Engineer: The target is an Hsp20/alpha crystallin family protein from Methanoculleus, possibly just one domain of it: MEPTVEIYTTDNDVTVAADLPGFEEHEIRLLFINGTLTIIAGESQVASIDLPPVDPDSMESRYRHGVLEVRFSRGRPIRID

The binder is an antibody Fv, with heavy (HC) and light (LC) chains each numbered sequentially: VH: QVQLQQSGAELVKPGASVKLSCKASGYYFKSAYFQWVKQRPGQGLEWIGEISLYKDKTNYNQKFKGKATLTVDTSSSTAYMQLSSLTSEDSAVYYCANLAGYFSYWGQGTTLTVSS VL: DVVMTQTPLSLPVSLGDQASISCRSSQSVLDRNGDNVLHWYLQKPGQSPKLLIYKVSNRLSGVPDRFSGSGSGTDFTLKISRVEAEDLGVYFCSQSRNFRFTFGGGTKLEIK

This is the structural model for those sequences.
Amino acid sequence: MEPTVEIYTTDNDVTVAADLPGFEEHEIRLLFINGTLTIIAGESQVASIDLPPVDPDSMESRYRHGVLEVRFSRGRPIRID
Amino acid sequence: QVQLQQSGAELVKPGASVKLSCKASGYYFKSAYFQWVKQRPGQGLEWIGEISLYKDKTNYNQKFKGKATLTVDTSSSTAYMQLSSLTSEDSAVYYCANLAGYFSYWGQGTTLTVSS
Amino acid sequence: DVVMTQTPLSLPVSLGDQASISCRSSQSVLDRNGDNVLHWYLQKPGQSPKLLIYKVSNRLSGVPDRFSGSGSGTDFTLKISRVEAEDLGVYFCSQSRNFRFTFGGGTKLEIK
Repeated sequence: MEPTVEIYTTDNDVTVAADLPGFEEHEIRLLFINGTLTIIAGESQVASIDLPPVDPDSMESRYRHGVLEVRFSRGRPIRID
Repeated sequence: QVQLQQSGAELVKPGASVKLSCKASGYYFKSAYFQWVKQRPGQGLEWIGEISLYKDKTNYNQKFKGKATLTVDTSSSTAYMQLSSLTSEDSAVYYCANLAGYFSYWGQGTTLTVSS
Repeated sequence: DVVMTQTPLSLPVSLGDQASISCRSSQSVLDRNGDNVLHWYLQKPGQSPKLLIYKVSNRLSGVPDRFSGSGSGTDFTLKISRVEAEDLGVYFCSQSRNFRFTFGGGTKLEIK
């Protein structure tokens, strides 16, 4: 069963919301590698999401009422020529 | 690419303490989980515990409570394990690892020798 | 804690032989998804362990198809259909329920 995952982008933030009912918080793990957010629930990878540019140091998460929310501040690509 | 770089070999006397390090690169450190695993010569693997940075939570194998203390330093992207009251039973190779589902990354190991 | 028991402790083979390694758990290793979280690692001499098979039978990318895992309940098996020199080393099974790992004692696969 694959969870519903939504990505919300504003000028300042990128938010990933995932419906993960039936899990406890300690069963949820997050990995952010090379711009990709991987969500692990109950020992299974349930989502792998390529994000737009974000500030990786800004990552925050919370899990309430069966919904996981992961939020980043937006990063801008810098082009130098 | 994910890399876990561990500190060098340690030779220490019984009764002392030692602090082993594991520097992570190639993924965002604050989302990391660090497991620590002990391997004595010619023996199997023992899970010591883990620390979750973003959950600010540490879980220990009961056998290692009081022996091992796991910490992290986000400014240096480094996880630490302190081993206290060392005896010859603590002589082993110690690995840091990130083990989650099919995700499996291991450091190269740190050899600790406790010798009088 | 879940105790993992491996047999044999040493498995001498000739190149080209089939090898079979048994792992038994002291209790169920089913997770909340109904999956057996039983994994197989290979540790080659001088190296850290590497994951070969996760959740009983799923080979990781780059693992040859001569490796196969099977089992259910508390009894699990790793088979190598045709042993090659690169397969030599120590094999460990592990379980990861609730992210609290335990490992089998290891099986050394070595040349006769």

How does it sit on the target?

Analyst: The prediction finds no reliable placement for it. All structures and effects on binding here are computed, not measured, and may be mistaken. Each round is compared with the template, the best design so far.

Engineer: The first mutation is LC N33->E, in CDR-L1, where the asparagine has no known partner. What happens?

Analyst: The calculation disfavors it. The variant has no dependable pose either, so contacts offer no explanation.

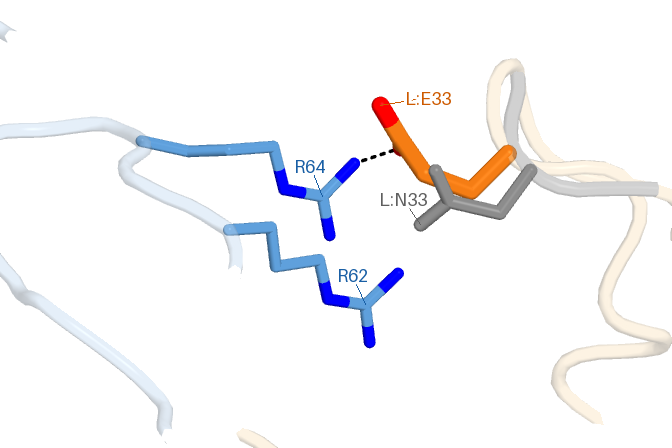
LC N33->E near target R62 and R64, with the old binder overlaid on the new pose, the old side chain gray, the new orange and target residues blue. Each close-up shows one of several predicted models, with close polar atoms joined by dashes; some don't hold up in repeat predictions, and the text doesn't count them.

Engineer: What about HC G101->N, at a CDR-H3 glycine with no assigned contacts?

Analyst: It is predicted to destabilize the complex, which remains poorly defined. Glycine may allow a loop shape that asparagine resists, but that is a guess.

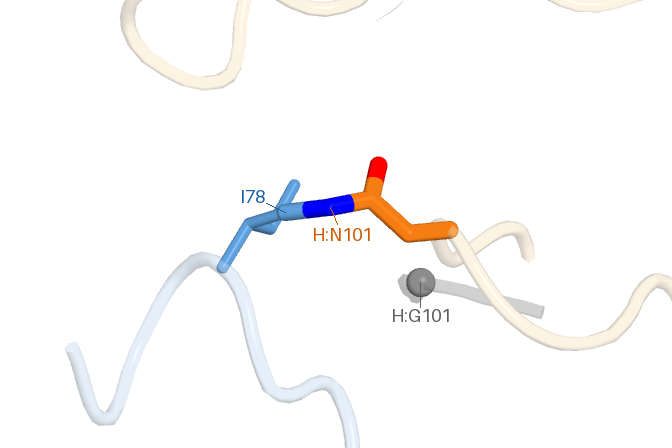
HC G101->N near target I78, with the old binder overlaid on the new pose.

Engineer: Next comes HC G26->H + LC R97->P, in CDR-H1 and CDR-L3. Neither old residue has an established partner.

Analyst: The pair is disfavored by the calculation. The placement stays uncertain, and the two effects cannot be separated.

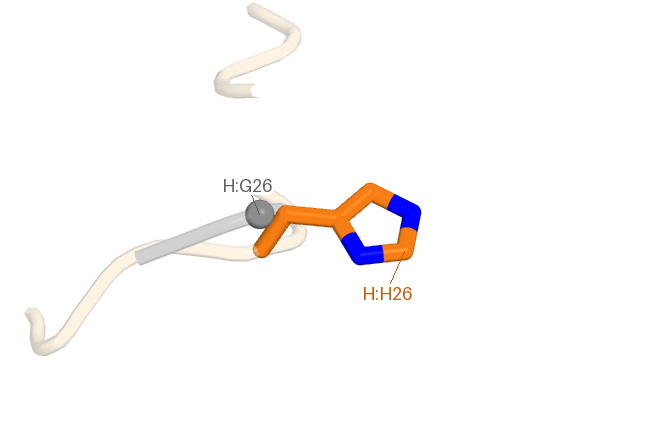
HC G26->H, with no target residue close enough to draw.

Engineer: And LC N33->L, giving that unplaced asparagine a hydrophobic substitute?

Analyst: The calculation disfavors leucine too, again without a trustworthy pose. Since both a charged and a nonpolar replacement fare worse, the small neutral amide may suit this position.

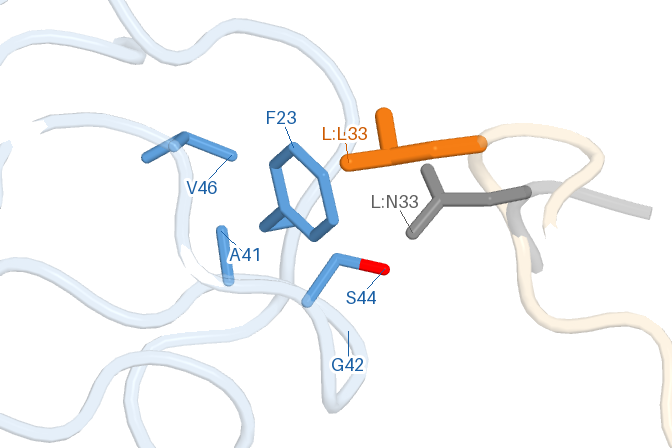
LC N33->L with target F23, A41, G42, S44 and V46.

Engineer: HC Y102->F removes a hydroxyl from a CDR-H3 tyrosine whose contacts are undetermined. Does it matter?

Analyst: Predicted stability is about the same, so the template stays. The phenylalanine rests against target I40 and Q45, and the hydroxyl seems dispensable in this background.

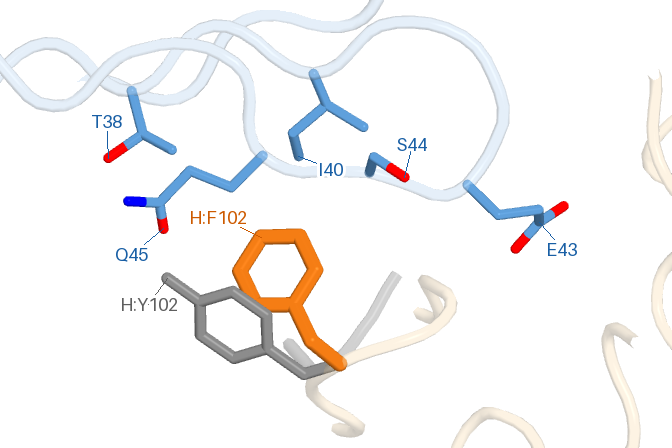
HC Y102->F with target T38, I40, E43, S44 and Q45.

Engineer: How about HC K30->R, at a CDR-H1 lysine with no defined partner?

Analyst: The calculation is indifferent, and the lysine stays. Arginine preserves the charge and forms no lasting contact with the target, which probably explains the tie.

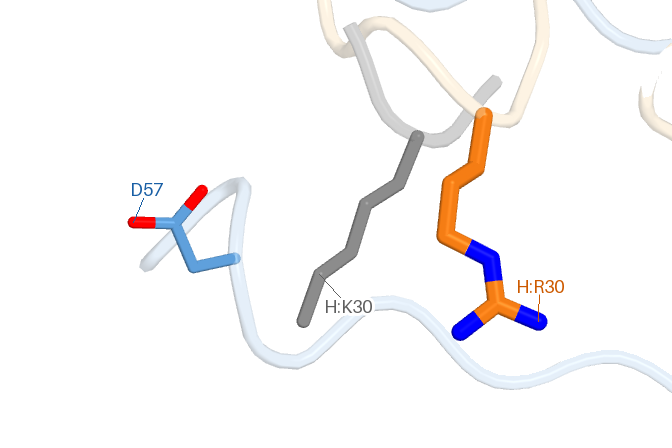
HC K30->R near target D57.

Engineer: LC F101->Y adds a hydroxyl to a CDR-L3 ring, also without assigned contacts. What does that do?

Analyst: It is predicted to stabilize the complex and becomes the template. The tyrosine hydrogen-bonds to target E43. Phenylalanine has no side-chain donor, so the hydroxyl plausibly helps settle the antibody against this acidic loop residue.

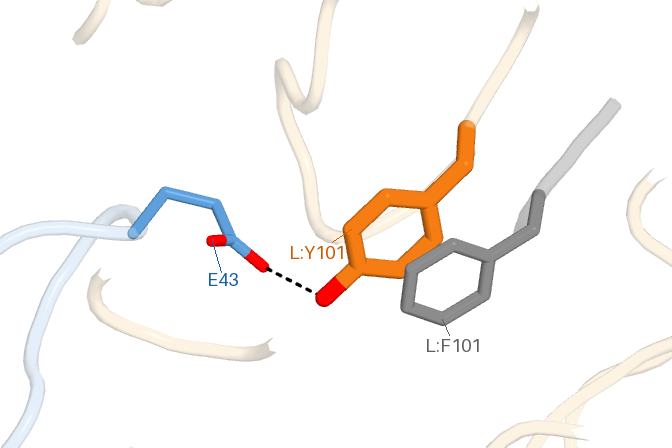
LC F101->Y with target E43.

Engineer: Now HC N98->V + LC V37->R. The asparagine only grazes target L31, and the valine only grazes target E43.

Analyst: Together they are disfavored by the calculation. HC V98 remains marginal, while LC R37 makes a salt bridge with target E43 and hydrogen bonds to target S44 and the backbone of G42 and E43. However, HC G101 and F103 lose target Q45, and LC R32 no longer lies against target E27. The new polar contacts may cost more elsewhere than they return, though either mutation could be responsible.

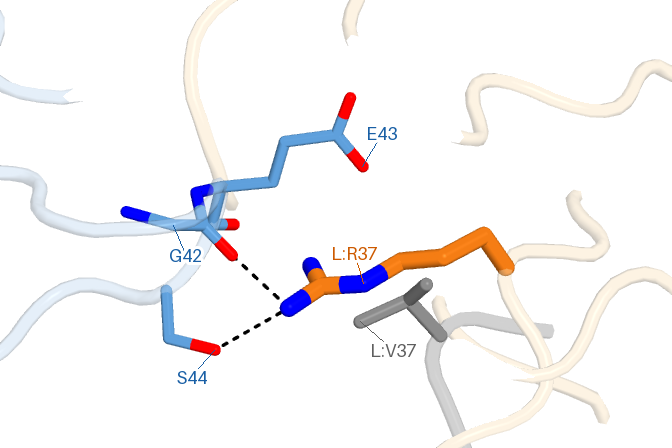
LC V37->R with target G42, E43 and S44.

Engineer: HC L99->Y enlarges a CDR-H3 leucine that brushes target E43. How does it fare?

Analyst: It is strongly disfavored by the calculation, and the pose becomes unreliable. The larger ring may crowd the loop or the interface. A residue with little target contact can evidently still be sensitive.

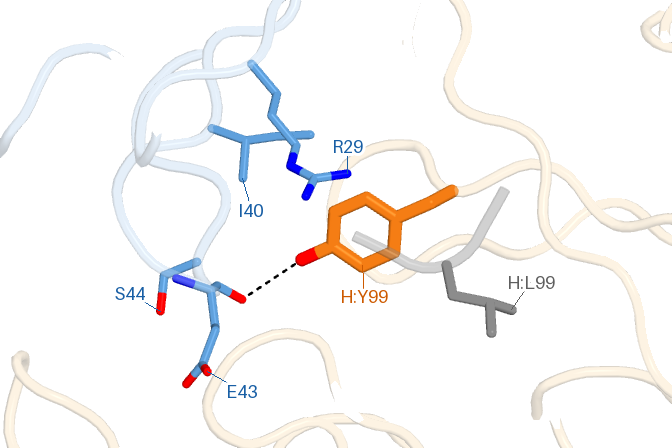
HC L99->Y with target R29, I40, E43 and S44.

Engineer: In the template, HC Y102 lies against target S44 and Q45. What does HC Y102->H do?

Analyst: It is predicted to destabilize the complex. Histidine still touches target Q45 and hydrogen-bonds to it, and a few contacts appear elsewhere, including HC Y33 with the target I28 backbone. But HC G101 and F103 again lose target Q45, and LC F99 loses target I40. The smaller, more polar ring may support its neighbors less well than tyrosine or phenylalanine.

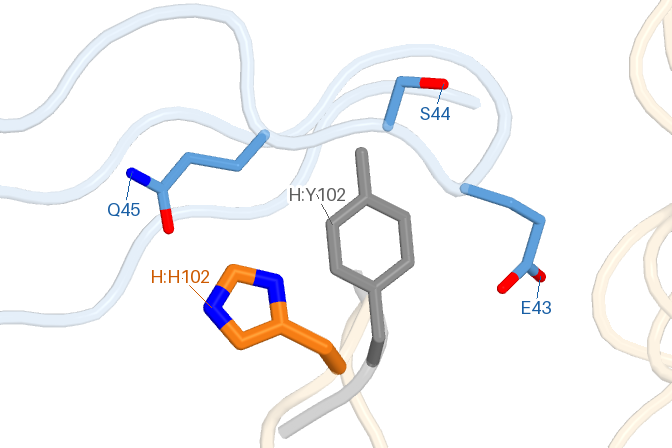
HC Y102->H with target E43, S44 and Q45.

Engineer: Consider HC Y28->H + LC D31->G. The tyrosine pairs backbone to backbone with target F32, contacts target F32, P56 and D57, and hydrogen-bonds to the P56 backbone. The aspartate hydrogen-bonds to target S44.

Analyst: The calculation favors the pair, and both enter the template. HC H28 keeps the backbone pairing and the contact with target P56, while LC G31 just skims target E43. LC R32 gains contact with target G42 and a backbone hydrogen bond to target E43, and HC Y54 bonds to target S61, although LC F99 loses target I40 and E43. Removing a negative charge near the acidic E43 may let CDR-L1 settle closer, but neither mutation can be credited alone.

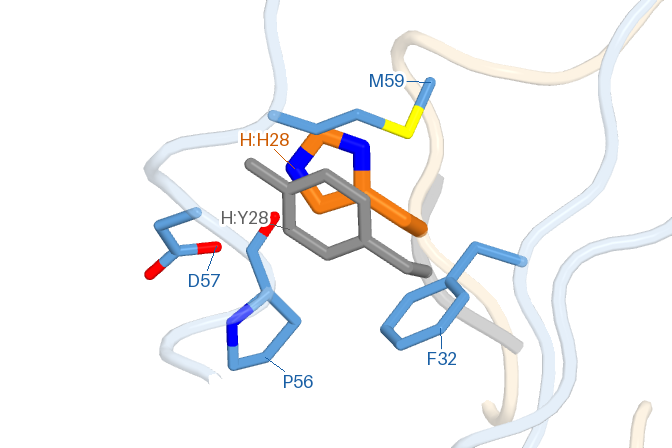
HC Y28->H with target F32, P56, D57 and M59.

Engineer: Then HC Y102->L + LC R32->V. The tyrosine covers target S44 and Q45. The arginine forms a salt bridge with target E27, lies against target F23 and G42, and has hydrogen bonds to the target G22 backbone and, through its own backbone, to target E43.

Analyst: A large destabilization is predicted. HC L102 hardly reaches the target, just skirting E43. LC V32 retains target F23, G42 and the backbone bond to E43, but cannot supply the salt bridge or the bond to G22. LC F99 regains target I40 and E43, which apparently does not compensate. Losing the ring, the charge or both could account for it.

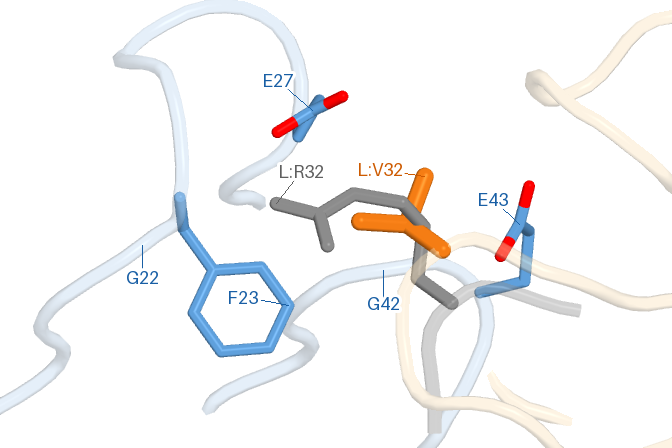
LC R32->V with target G22, F23, E27, G42 and E43.

Engineer: HC S31 sits against target L30, L31 and M59 and hydrogen-bonds to the target F32 backbone. What about HC S31->I?

Analyst: That is disfavored by the calculation. Isoleucine touches only target L31. Despite the hydrophobic neighbors, this spot seems to suit a small polar side chain that can bond to the strand's backbone.

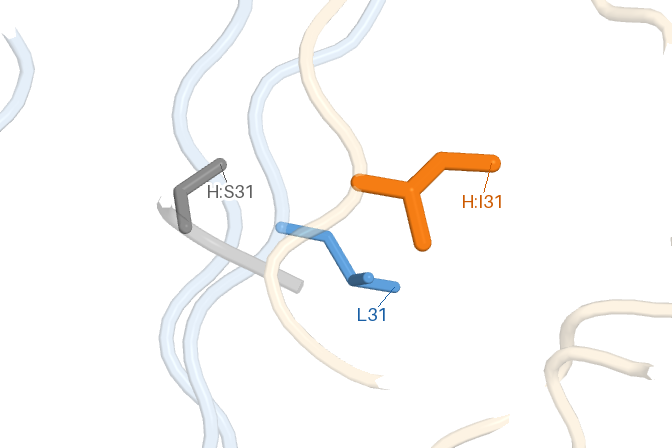
HC S31->I with target L31, the old binder overlaid on the new pose.

Engineer: HC G26->R + HC N98->K adds two positive charges. The glycine is at the fringe of target I33 and N34, and the asparagine at the fringe of target L31.

Analyst: The calculation heavily disfavors them, and no reliable pose survives. Long charged side chains may fit poorly beside this largely hydrophobic strand, or disturb the antibody's loops. The two cannot be judged separately.

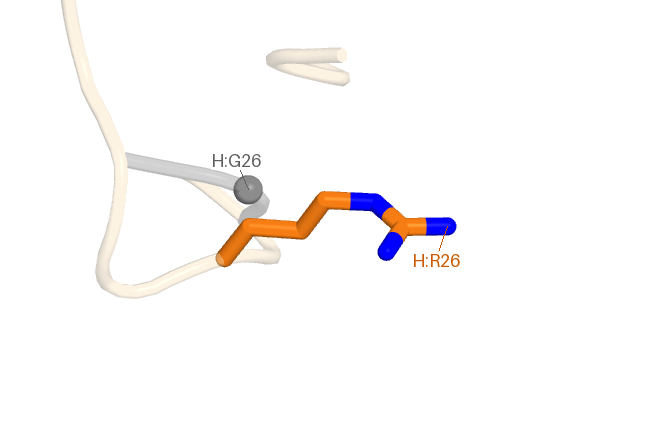
HC G26->R, the variant overlaid on the earlier design's pose, with no target residue close enough to draw.

Engineer: What of HC Y102->A + LC F99->Y? The tyrosine contacts target S44 and Q45, and the phenylalanine contacts target E27, R29 and G42.

Analyst: They are predicted to destabilize the complex greatly. LC Y99 hydrogen-bonds to the backbone of target E27 and E43 and rests against target R29, I40 and E43. Yet HC A102 scarcely meets target Q45, and HC G101 and F103 lose it. The resemblance to HC Y102->H makes me suspect the missing ring, although LC Y99 may contribute.

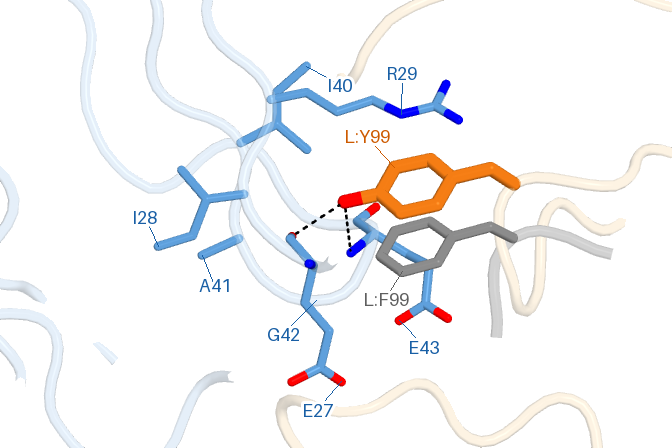
LC F99->Y with target E27, I28, R29, I40, A41, G42 and E43.

Engineer: Next is HC E50->Q + HC F103->H. The glutamate has a salt bridge with target R29, and the phenylalanine lies across target L31, T38, I40 and Q45.

Analyst: This is sharply disfavored by the calculation. HC Q50 keeps only a faint contact with target R29, and HC H103 retains just target L31 and T38. HC Y33 and K57 pick up target H26, but other contacts go, including the bond from HC G101 to target Q45. Neutralizing a charge pair and putting a polar ring on a hydrophobic patch are both plausible costs.

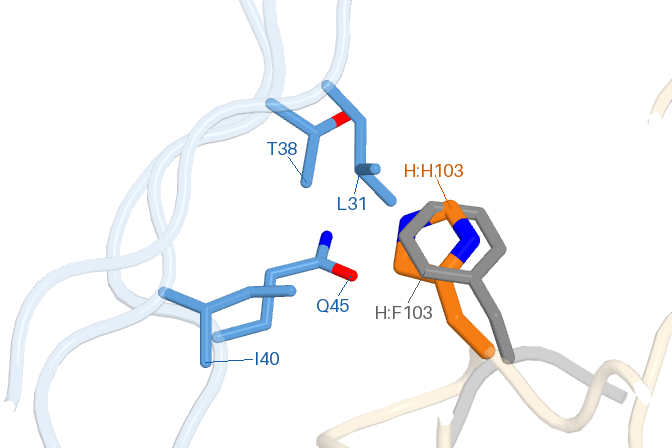
HC F103->H with target L31, T38, I40 and Q45.

Engineer: HC Y54, in CDR-H2, hydrogen-bonds to target E25 and S61. How does HC Y54->N compare?

Analyst: The calculation favors it, so it joins the template. Asparagine makes no persistent target contact, and HC K55 loses a salt bridge with target E25, while LC F99 gains contact with target E43. These changes do not really explain the improvement.

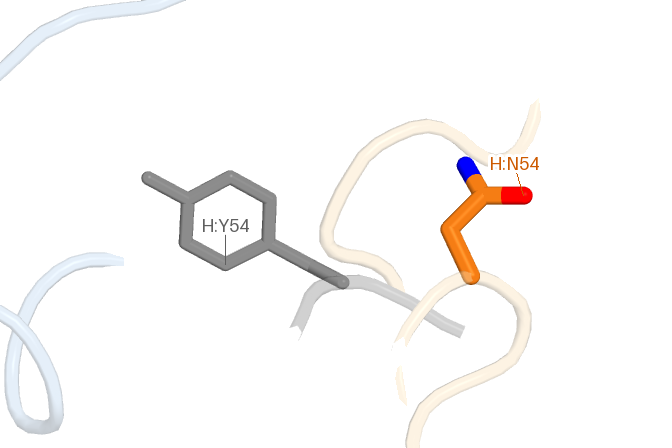
HC Y54->N, the old binder overlaid on the new pose, with no target residue close enough to draw.

Engineer: And HC H28->S? The histidine has its backbone pairing with target F32 and touches target P56.

Analyst: The prediction is essentially unchanged, and histidine stays. Serine keeps the pairing, contacts target F32 and P56, and bonds to the P56 backbone. Extra contacts, such as the restored salt bridge between HC K55 and target E25, bring no net gain. Tyrosine, histidine and serine all preserve the pairing, suggesting that the backbone matters most here.

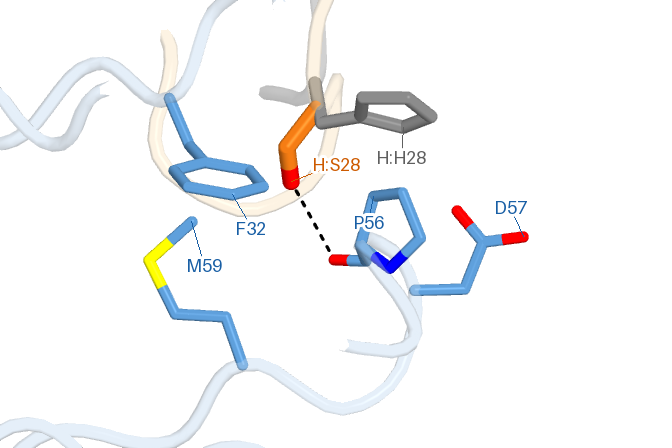
HC H28->S with target F32, P56, D57 and M59.

Engineer: Which design is best overall?

Analyst: The one carrying HC Y28->H + HC Y54->N + LC D31->G + LC F101->Y: VH: QVQLQQSGAELVKPGASVKLSCKASGYHFKSAYFQWVKQRPGQGLEWIGEISLNKDKTNYNQKFKGKATLTVDTSSSTAYMQLSSLTSEDSAVYYCANLAGYFSYWGQGTTLTVSS VL: DVVMTQTPLSLPVSLGDQASISCRSSQSVLGRNGDNVLHWYLQKPGQSPKLLIYKVSNRLSGVPDRFSGSGSGTDFTLKISRVEAEDLGVYFCSQSRNFRYTFGGGTKLEIK

The calculation favors it far above the start, with moderate confidence in the interface. The bond from LC Y101 to target E43 is not among its steady contacts.

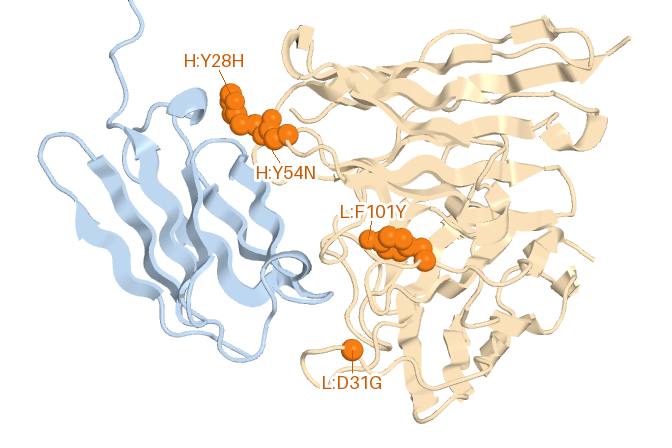
The whole final complex, target pale blue and binder pale orange, with side chains that differ from the start as orange spheres.

Engineer: So what does this target want from a binder?

Analyst: The predictions favor aromatic cover for its strands. HC F103 spans target L31, T38, I40 and Q45, and HC Y102 lies on target S44 and Q45, next to the backbone bond from HC G101 to Q45. HC V2, Y27 and Y105 surround target I33. The backbone of HC 28 pairs with target F32, with some freedom of side chain, and a small polar residue is preferred at HC 31.

They also favor complementary charges, HC E50 for target R29 and LC R32 for target E27, though each is replaced only alongside another mutation. The target's G42 and E43 loop and neighboring S44 take hydrogen bonds from LC R32, N33 and N98, with LC F99 and V37 providing nonpolar contact. A small asparagine is preferred to tyrosine at HC 54.

The predictions argue against shrinking the rings at HC 102 and 103, adding bulk at HC 31 or 99, and putting long positive side chains at HC 26 and 98 together. Above all, they disfavor designs that gain new polar contacts while loosening CDR-H3's hold on target Q45.